Redesigning a minibinder for a DUF2267 protein

The target is a DUF2267 domain-containing protein from Cytophagales: MDFSKYAQKGNEFLVEVSKELGSDYTTKGAGRIVRSVLHVLRDLLSVEESLQLVSQLPMALKSVYVDGWTTHKPTKRIRHMGDFVTAVVLEDGDAGYNDFAAKKNGLNTIEVVFKVLNRHVSRGEMLDIKSVLPPELKPLCDVK

The starting binder has 63 residues in three helices: MTISEILDKYLDEFDDNGNIEIYVEIFYKHLAPELFKIIKETNKDKSIDEIIEIFEKIFDSDQ

This is the structural model for those sequences.
Amino acid sequence: MDFSKYAQKGNEFLVEVSKELGSDYTTKGAGRIVRSVLHVLRDLLSVEESLQLVSQLPMALKSVYVDGWTTHKPTKRIRHMGDFVTAVVLEDGDAGYNDFAAKKNGLNTIEVVFKVLNRHVSRGEMLDIKSVLPPELKPLCDVK
Amino acid sequence: MTISEILDKYLDEFDDNGNIEIYVEIFYKHLAPELFKIIKETNKDKSIDEIIEIFEKIFDSDQ
């Protein structure tokens, strides 16, 4: 295990997300947004698919991804993009409205996270995720 | 250290590039235990050696 490599990468992913979101977002705000999107994505993936994704994330994001992870299925199904937006708002707690709903629409914010994810995760892994997502959500795996 | 405290420290210290100690702490106190629990729960039919192999493969792509 080479912890110096993890420390050198630091917050690169979150800095990229913060830059794509614009001047209204700090790195800490980007962290909340990324956490919420990844936890909702986690609910849509099998454990096996999640482990493949986690293997390609920076260590900081591996830790965020696995936080609070259980094998219990969520009680609500996510089929439409609006369901995904609602889920990330709820996952983000008190900040959810301001992070996803107040500043136009949550879809743009979610798309930024997937855009940066696409840069850090192999295309093969993104296509695997795309194959298991509900049809309306599959375009998230194609954002650049 | 609780999970909440680790995550707060992690988010607040993202700008401290080269801080190896925070990444070691996150790994042993949070990432490894959570990941091992999930792997074990979803591979109940496997030996401990097989579960360890699955766990270690998560970090093989980190080089």

The mostly helical target site offers nonpolar side chains, including F3, V47, L51, M59 and V66, alongside charged K28, K62 and D67. All structures here are modelled, and the effects on binding are estimates that no experiment has tested. Each mutant is made by replacing binder residues in the best design so far.

What happens with L to M at position 31, E to D at 34, T to S at 42 and D to L at 62? The first three contact target M59, K62, V66 and V47, while binder D62 hydrogen-bonds to target Y6 and forms a salt bridge with K62.

Prediction: The mutant is far less likely to bind, by the model. No reliable complex emerges. Leucine cannot make aspartate's polar bonds, which may contribute.

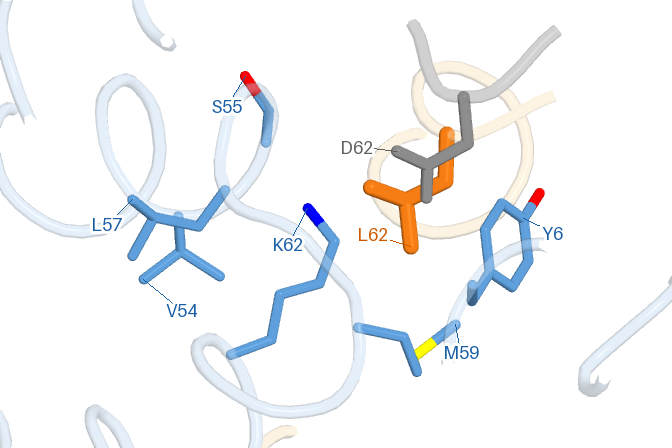
D to L at position 62, old side chain gray and new orange, with target residues including Y6 and K62 in blue. Each close-up shows one of several predicted models, with close polar atoms joined by dashes; the discussion ignores those that don't recur across predictions.

What about D to E at position 15, N to L at 19, Y to E at 23 and L to Q at 35? Only binder Y23 has substantial contacts, with target Y6, A7 and M59.

Prediction: Modelled binding is far weaker, and the binder's placement is uncertain. Putting a charge against a nonpolar patch is one plausible cost.

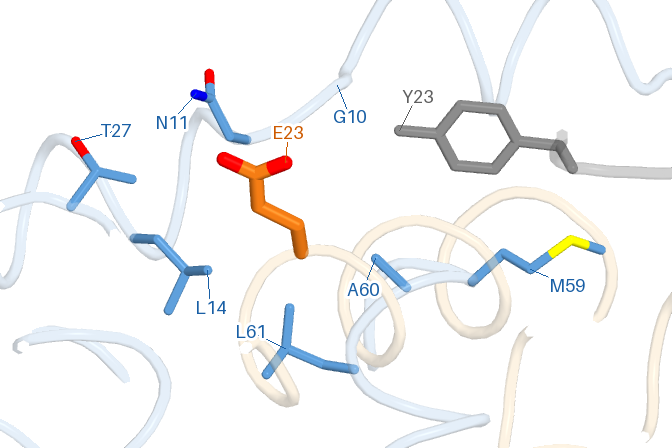
Y to E at position 23, overlaid on the earlier pose, with target M59 and A60.

Do I to L at position 20 and T to I at 42 matter? The old residues rest against target S4 and V47, respectively.

Prediction: Computed binding is much weaker. Binder I42 still meets target V47, but L20 has no steady partner, and contacts elsewhere with target M59, V66 and L51 disappear. Small changes of shape may disturb how helix 2 sits.

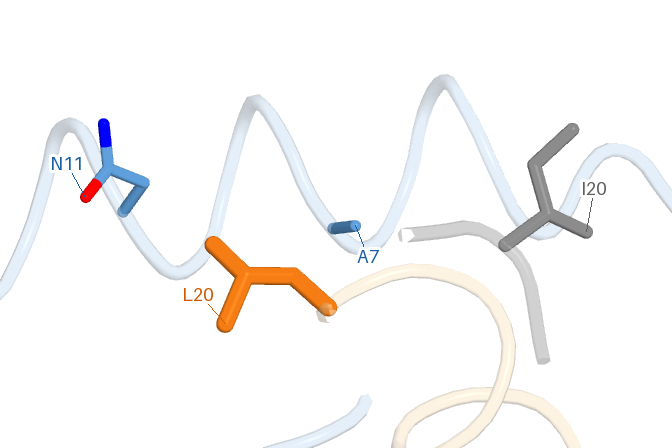
I to L at position 20, the old binder overlaid on the new pose, with target A7 and N11.

How do V to A at position 24 and E to Q at 41 fare? The valine lies against target F3, and the glutamate grazes target T71.

Prediction: This mutant is less likely to bind, by the model. Both contacts persist and binder Y10 reaches target G10, but binder D62 loses its hydrogen bond to target Y6. Alanine may cover the phenylalanine ring less fully.

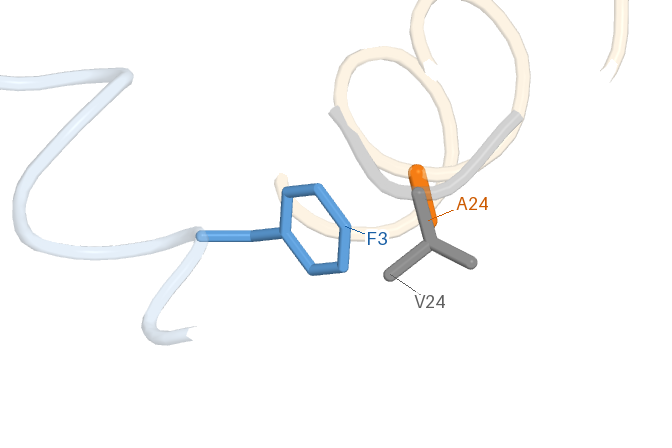
V to A at position 24, with target F3.

What follows from L to Y at position 7, Y to L at 10, I to A at 38 and I to V at 58? Binder L7 has no steady partner. Y10 meets target A60, I38 meets target V47, W69 and T70, and I58 meets target L51 and S55.

Prediction: Expected binding is far weaker, with no dependable pose. Shrinking several interface side chains together probably removes too much nonpolar surface.

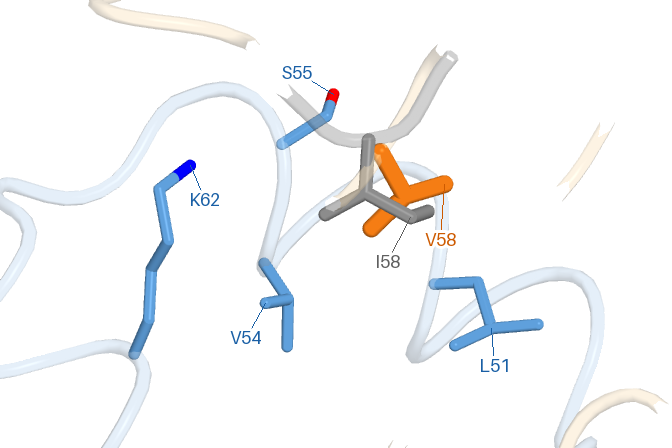
I to V at position 58, with target L51 and S55.

What do F to Y at position 27 and I to V at 39 do? The ring contacts target M1, F3 and M59, and the isoleucine contacts target L51.

Prediction: Modelled binding is weaker. Tyrosine keeps the ring's partners, but binder V39 only brushes target L51, and binder I58 loses it. Poorer coverage of that leucine may be the cost.

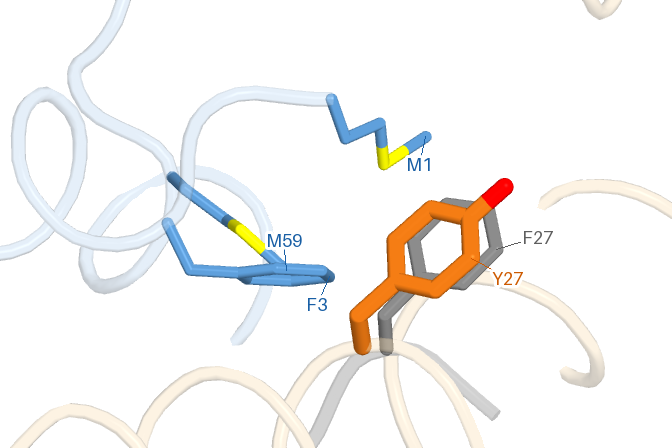
F to Y at position 27, with target M1, F3 and M59.

How about L to T at position 11, I to V at 26, I to M at 38 and F to W at 59? The first two have little target contact. Binder I38 lies against target V47, W69 and T70, and F59 against target M1 and K62.

Prediction: By the model, binding is far less likely. Binder T11 gains hydrogen bonds to target T27 and K28, M38 adds target T71, and W59 adds target M59. However, binder D62 leaves target Y6 and Y23 leaves target M59, losses that may outweigh the additions.

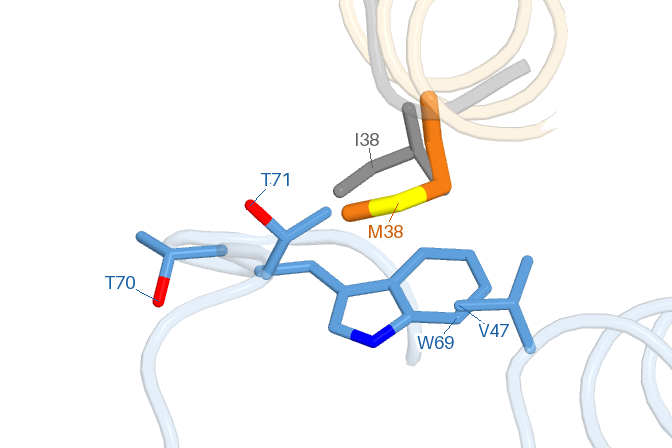
I to M at position 38, with target V47, W69, T70 and T71.

What comes of L to Y at position 7, Y to V at 10, K to I at 37 and Q to N at 63? Binder Y10 contacts target A60, K37 and Q63 skim target W69 and K5, and L7 lacks a steady partner.

Prediction: Computed binding is far weaker. The pose shifts, and binder Y7 reaches target G31, R35 and V64. Binder V10 has no steady contact, and helix 2 gives up contacts with target M59, V66 and T70, perhaps a poor exchange.

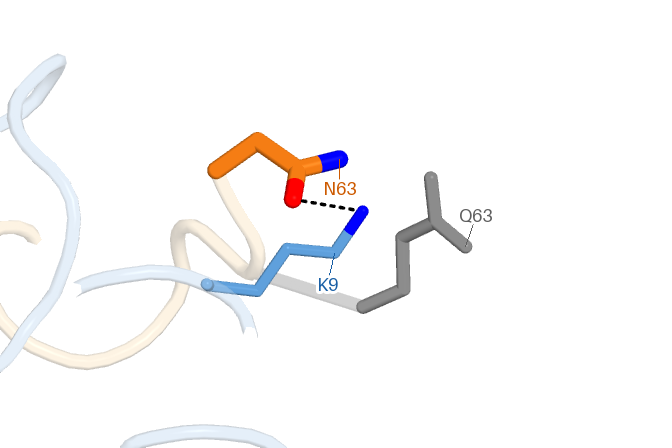
Q to N at position 63, the old binder overlaid on the new pose, with target K9.

What is the effect of T to Q at position 42 and F to H at 55? The threonine touches target V47, while the phenylalanine has no lasting target contact.

Prediction: The mutant is more likely to bind, by the model, and becomes the best design so far, carrying both replacements forward. Binder Q42 keeps target V47, and H55 stays off the interface. In a shifted pose, binder S4 hydrogen-bonds to target D67 and L7 meets target S63 and V64, though helix 2 loses some contacts. The benefit may come indirectly, through better seating of helix 1.

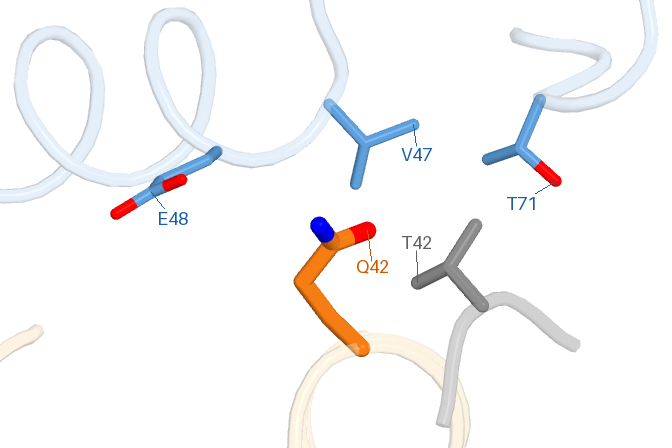
T to Q at position 42, with target V47, E48 and T71.

Where do I to L at position 3 and D to N at 62 lead? Binder I3 grazes target D67. Binder D62 touches target Y6, hydrogen-bonds to the M59 backbone and pairs with K62.

Prediction: Modelled binding is much weaker. Binder L3 rests on target D67, but N62 has no steady partner, and binder I58 and S61 lose target L51 and S55. The binder's tail appears to loosen, though either replacement could be responsible.

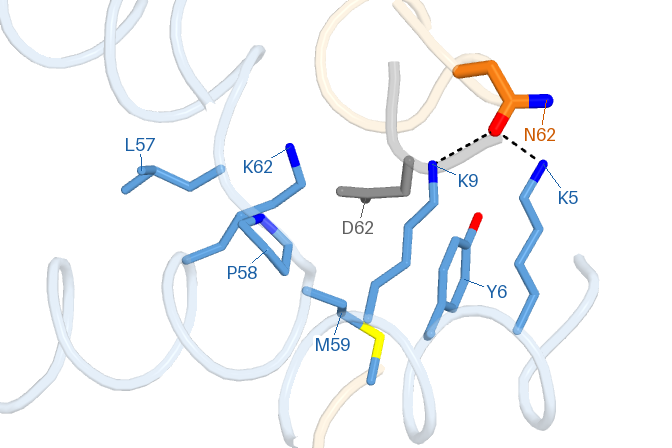
D to N at position 62, with target Y6, M59 and K62.

What about L to F at position 7, F to L at 14, D to N at 62 and Q to N at 63? Binder L7 touches target S63, V64 and D67, and F14 touches target N11, L14, V15 and T27. Binder D62 holds target Y6, M59 and K62, while Q63 brushes target K5 and Y6.

Prediction: Computed binding is far stronger, and all four replacements enter the best design so far. Binder F7 lies against target G31, L61 and V64, binder L14 keeps target N11 and L14, and N62 hydrogen-bonds to target K5. Binder N63 stays peripheral, while D8 gains a salt bridge with target K28. Glycine's lack of a side chain plausibly leaves room for the new ring, although no replacement is tested alone.

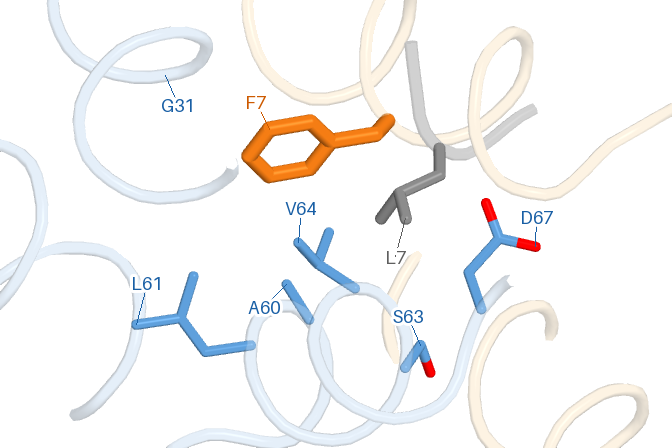
L to F at position 7, with target G31, L61 and V64.

How do I to E at position 22, E to K at 25, L to I at 31 and F to L at 59 fare? Binder I22 has no steady partner, E25 meets target F3, L31 meets target K62, S63 and V66, and F59 meets target M1, Y6, M59 and K62.

Prediction: Binding is less likely, by the model. Binder K25 keeps target F3 and I31 trades target V66 for M59, but L59 only skims its partners. That looser fit, and binder D8's lost salt bridge, may explain the decline.

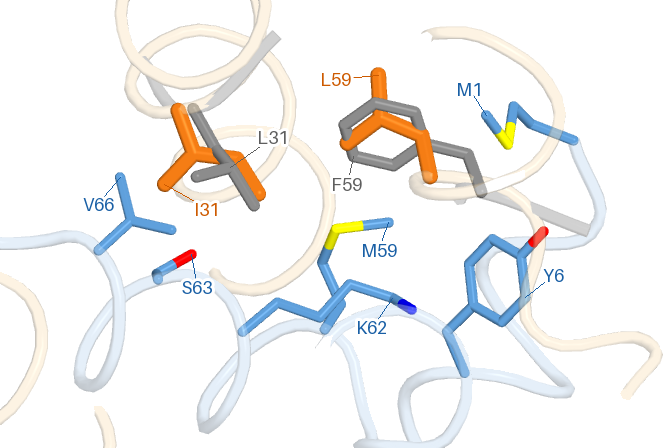
L to I at position 31 and F to L at 59, with target M1, M59, K62 and V66.

What happens with F to H at position 27, L to E at 35, I to Y at 39 and Q to R at 42? Binder F27 covers target A60 and S63, and the others touch target V66, L51 and V47, respectively.

Prediction: Expected binding is far weaker, and no convincing arrangement appears. New charges and extra bulk probably suit this largely nonpolar surface poorly.

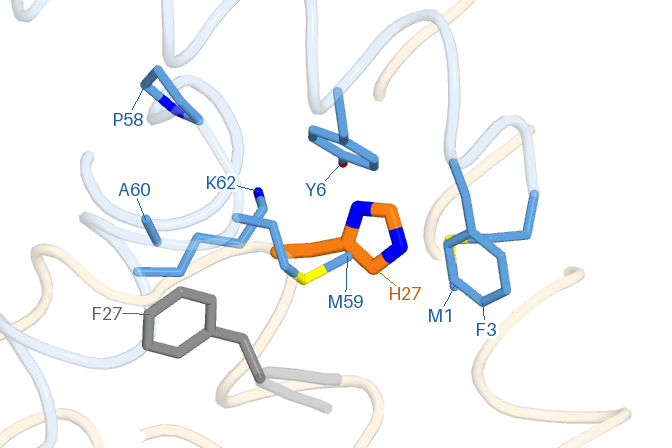
F to H at position 27, overlaid on the earlier pose, with target F3, M59 and A60.

Do I to K at position 3, F to R at 7, E to D at 21 and I to L at 38 change things? Binder I3 contacts target S63 and D67, and F7 covers target G31, L61 and V64. E21 meets target F3 and S4, and I38 meets target W69.

Prediction: The mutant is much less likely to bind, by the model, which cannot place it reliably. Charged arginine in the ring's nonpolar niche is a reasonable suspect.

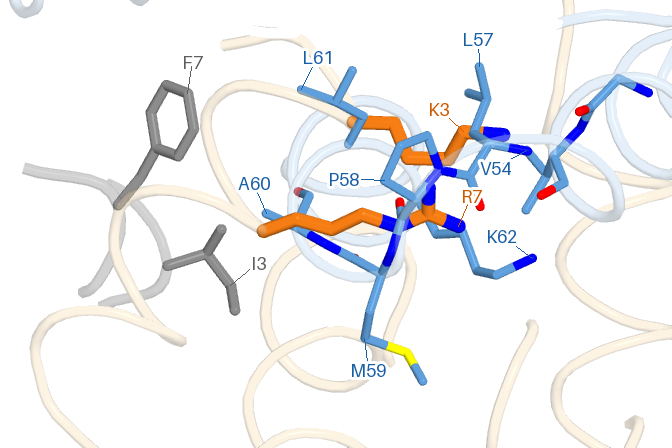
F to R at position 7 and I to K at 3, overlaid on the earlier pose, with target A60 and L61.

What results from D to Y at position 8, L to M at 11, L to Q at 31 and N to D at 62? Binder D8 pairs with target K28, and L11 touches target T27, K28 and G31. L31 meets target K62, S63 and V66, and N62 bonds to target K5.

Prediction: Modelled binding is far weaker, leaving the pose unresolved. Removing a salt bridge while making a packing residue polar could undermine both helices involved.

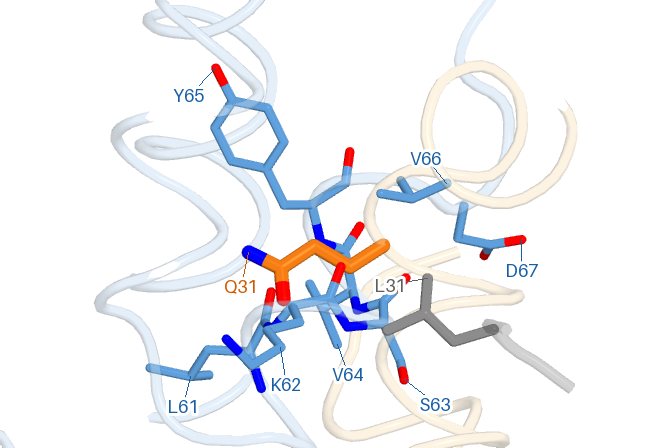
L to Q at position 31, overlaid on the earlier pose, with target K62, S63 and V66.

How about D to E at position 15 with F to L at 59? The aspartate hydrogen-bonds to target T27, and the ring lies against target M1, M59 and K62.

Prediction: By the model, binding is far less likely, with no trustworthy complex. A longer acid may misplace the hydrogen bond, and leucine may again fill the ring's space poorly.

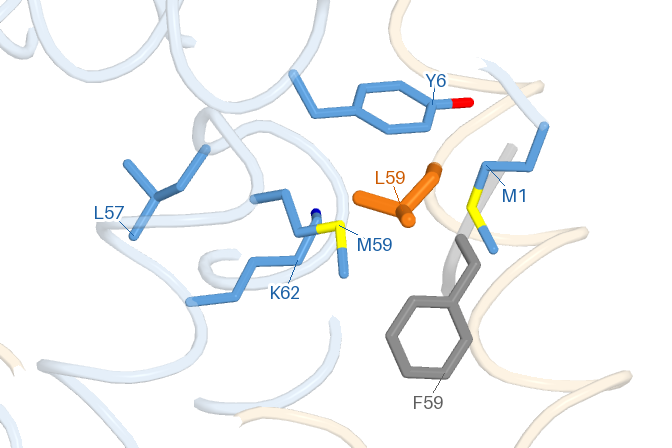
F to L at position 59, with target M1, Y6, M59 and K62.

What do I to L at position 3 and V to I at 24 bring? Binder I3 touches target S63 and D67, and V24 sits among target F3, Y6, A7 and M59.

Prediction: Computed binding is weaker. Binder I24 keeps those partners, but L3 loses target S63, and binder D8 and L11 lose target K28 and T27, respectively. This suggests a less well seated helix 1.

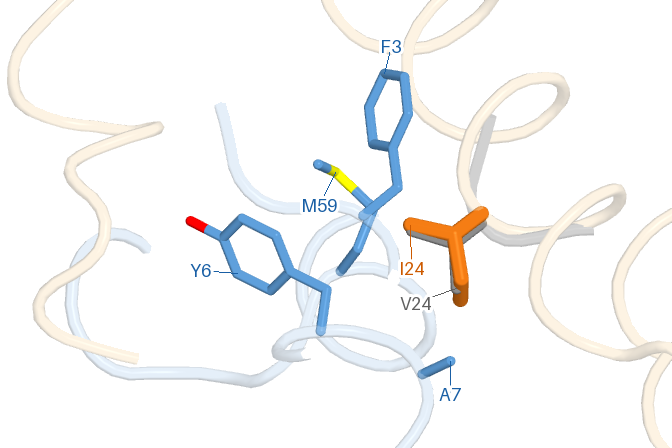
V to I at position 24, with target F3, Y6, A7 and M59.

What follows from D to N at position 15 and I to V at 58? Binder D15 bonds to target T27, while I58 covers target L51 and S55 and bonds through its backbone to K62.

Prediction: Expected binding is much weaker. Binder N15 only grazes target T27, and V58 trades target S55 for V54. Binder D8's salt bridge also disappears, so a weaker hold around target T27 and K28 may be responsible.

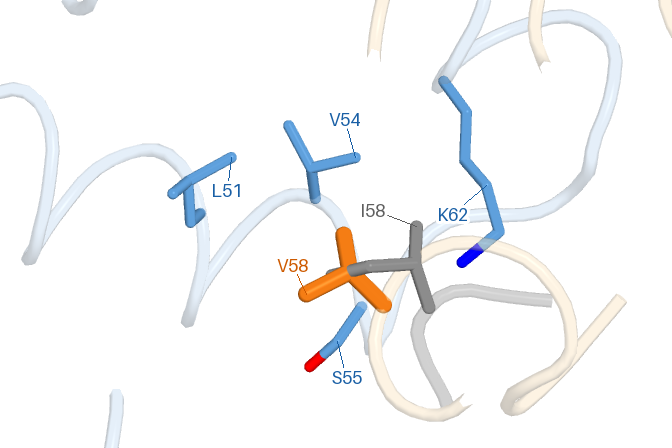
I to V at position 58, with target L51, V54, S55 and K62.

The best design overall carries L to F at position 7, F to L at 14, T to Q at 42, F to H at 55, D to N at 62 and Q to N at 63. Its modelled interface is confident, and its predicted binding is far stronger than the starting design's: MTISEIFDKYLDELDDNGNIEIYVEIFYKHLAPELFKIIKEQNKDKSIDEIIEIHEKIFDSNN

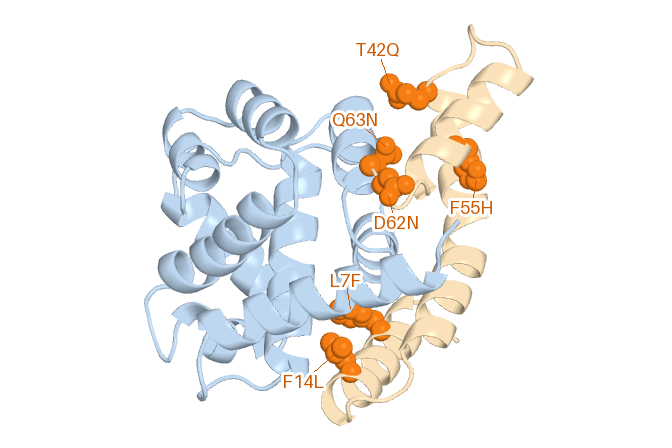
The final complex, with the target pale blue, the binder pale orange and the replaced side chains as orange spheres.

For this target, the predictions favor broad nonpolar packing edged by polar bonds, although grouped replacements leave individual preferences uncertain. On binder helix 1, that means isoleucine at 3, phenylalanine at 7 against target G31, L61 and V64, tyrosine at 10 and leucine at 11. Aspartates at 8 and 12 pair with target K28, and another at 15 bonds to target T27.

On helix 2, they favor valine at 24 beside target F3, aromatic rings at 27 and 28, and aliphatic side chains at 31, 35, 38 and 39 over target V66, W69 and L51. Neutral glutamine fits at 42. Binder I58 and F59 cover target L51, M1 and M59, and polar N62 reaches target K5.

The predictions discourage adding charges to the nonpolar face or shrinking binder residues 10, 24, 39, 58 and 59. Even conservative replacements deserve care, since a contact kept locally can come with losses across the interface.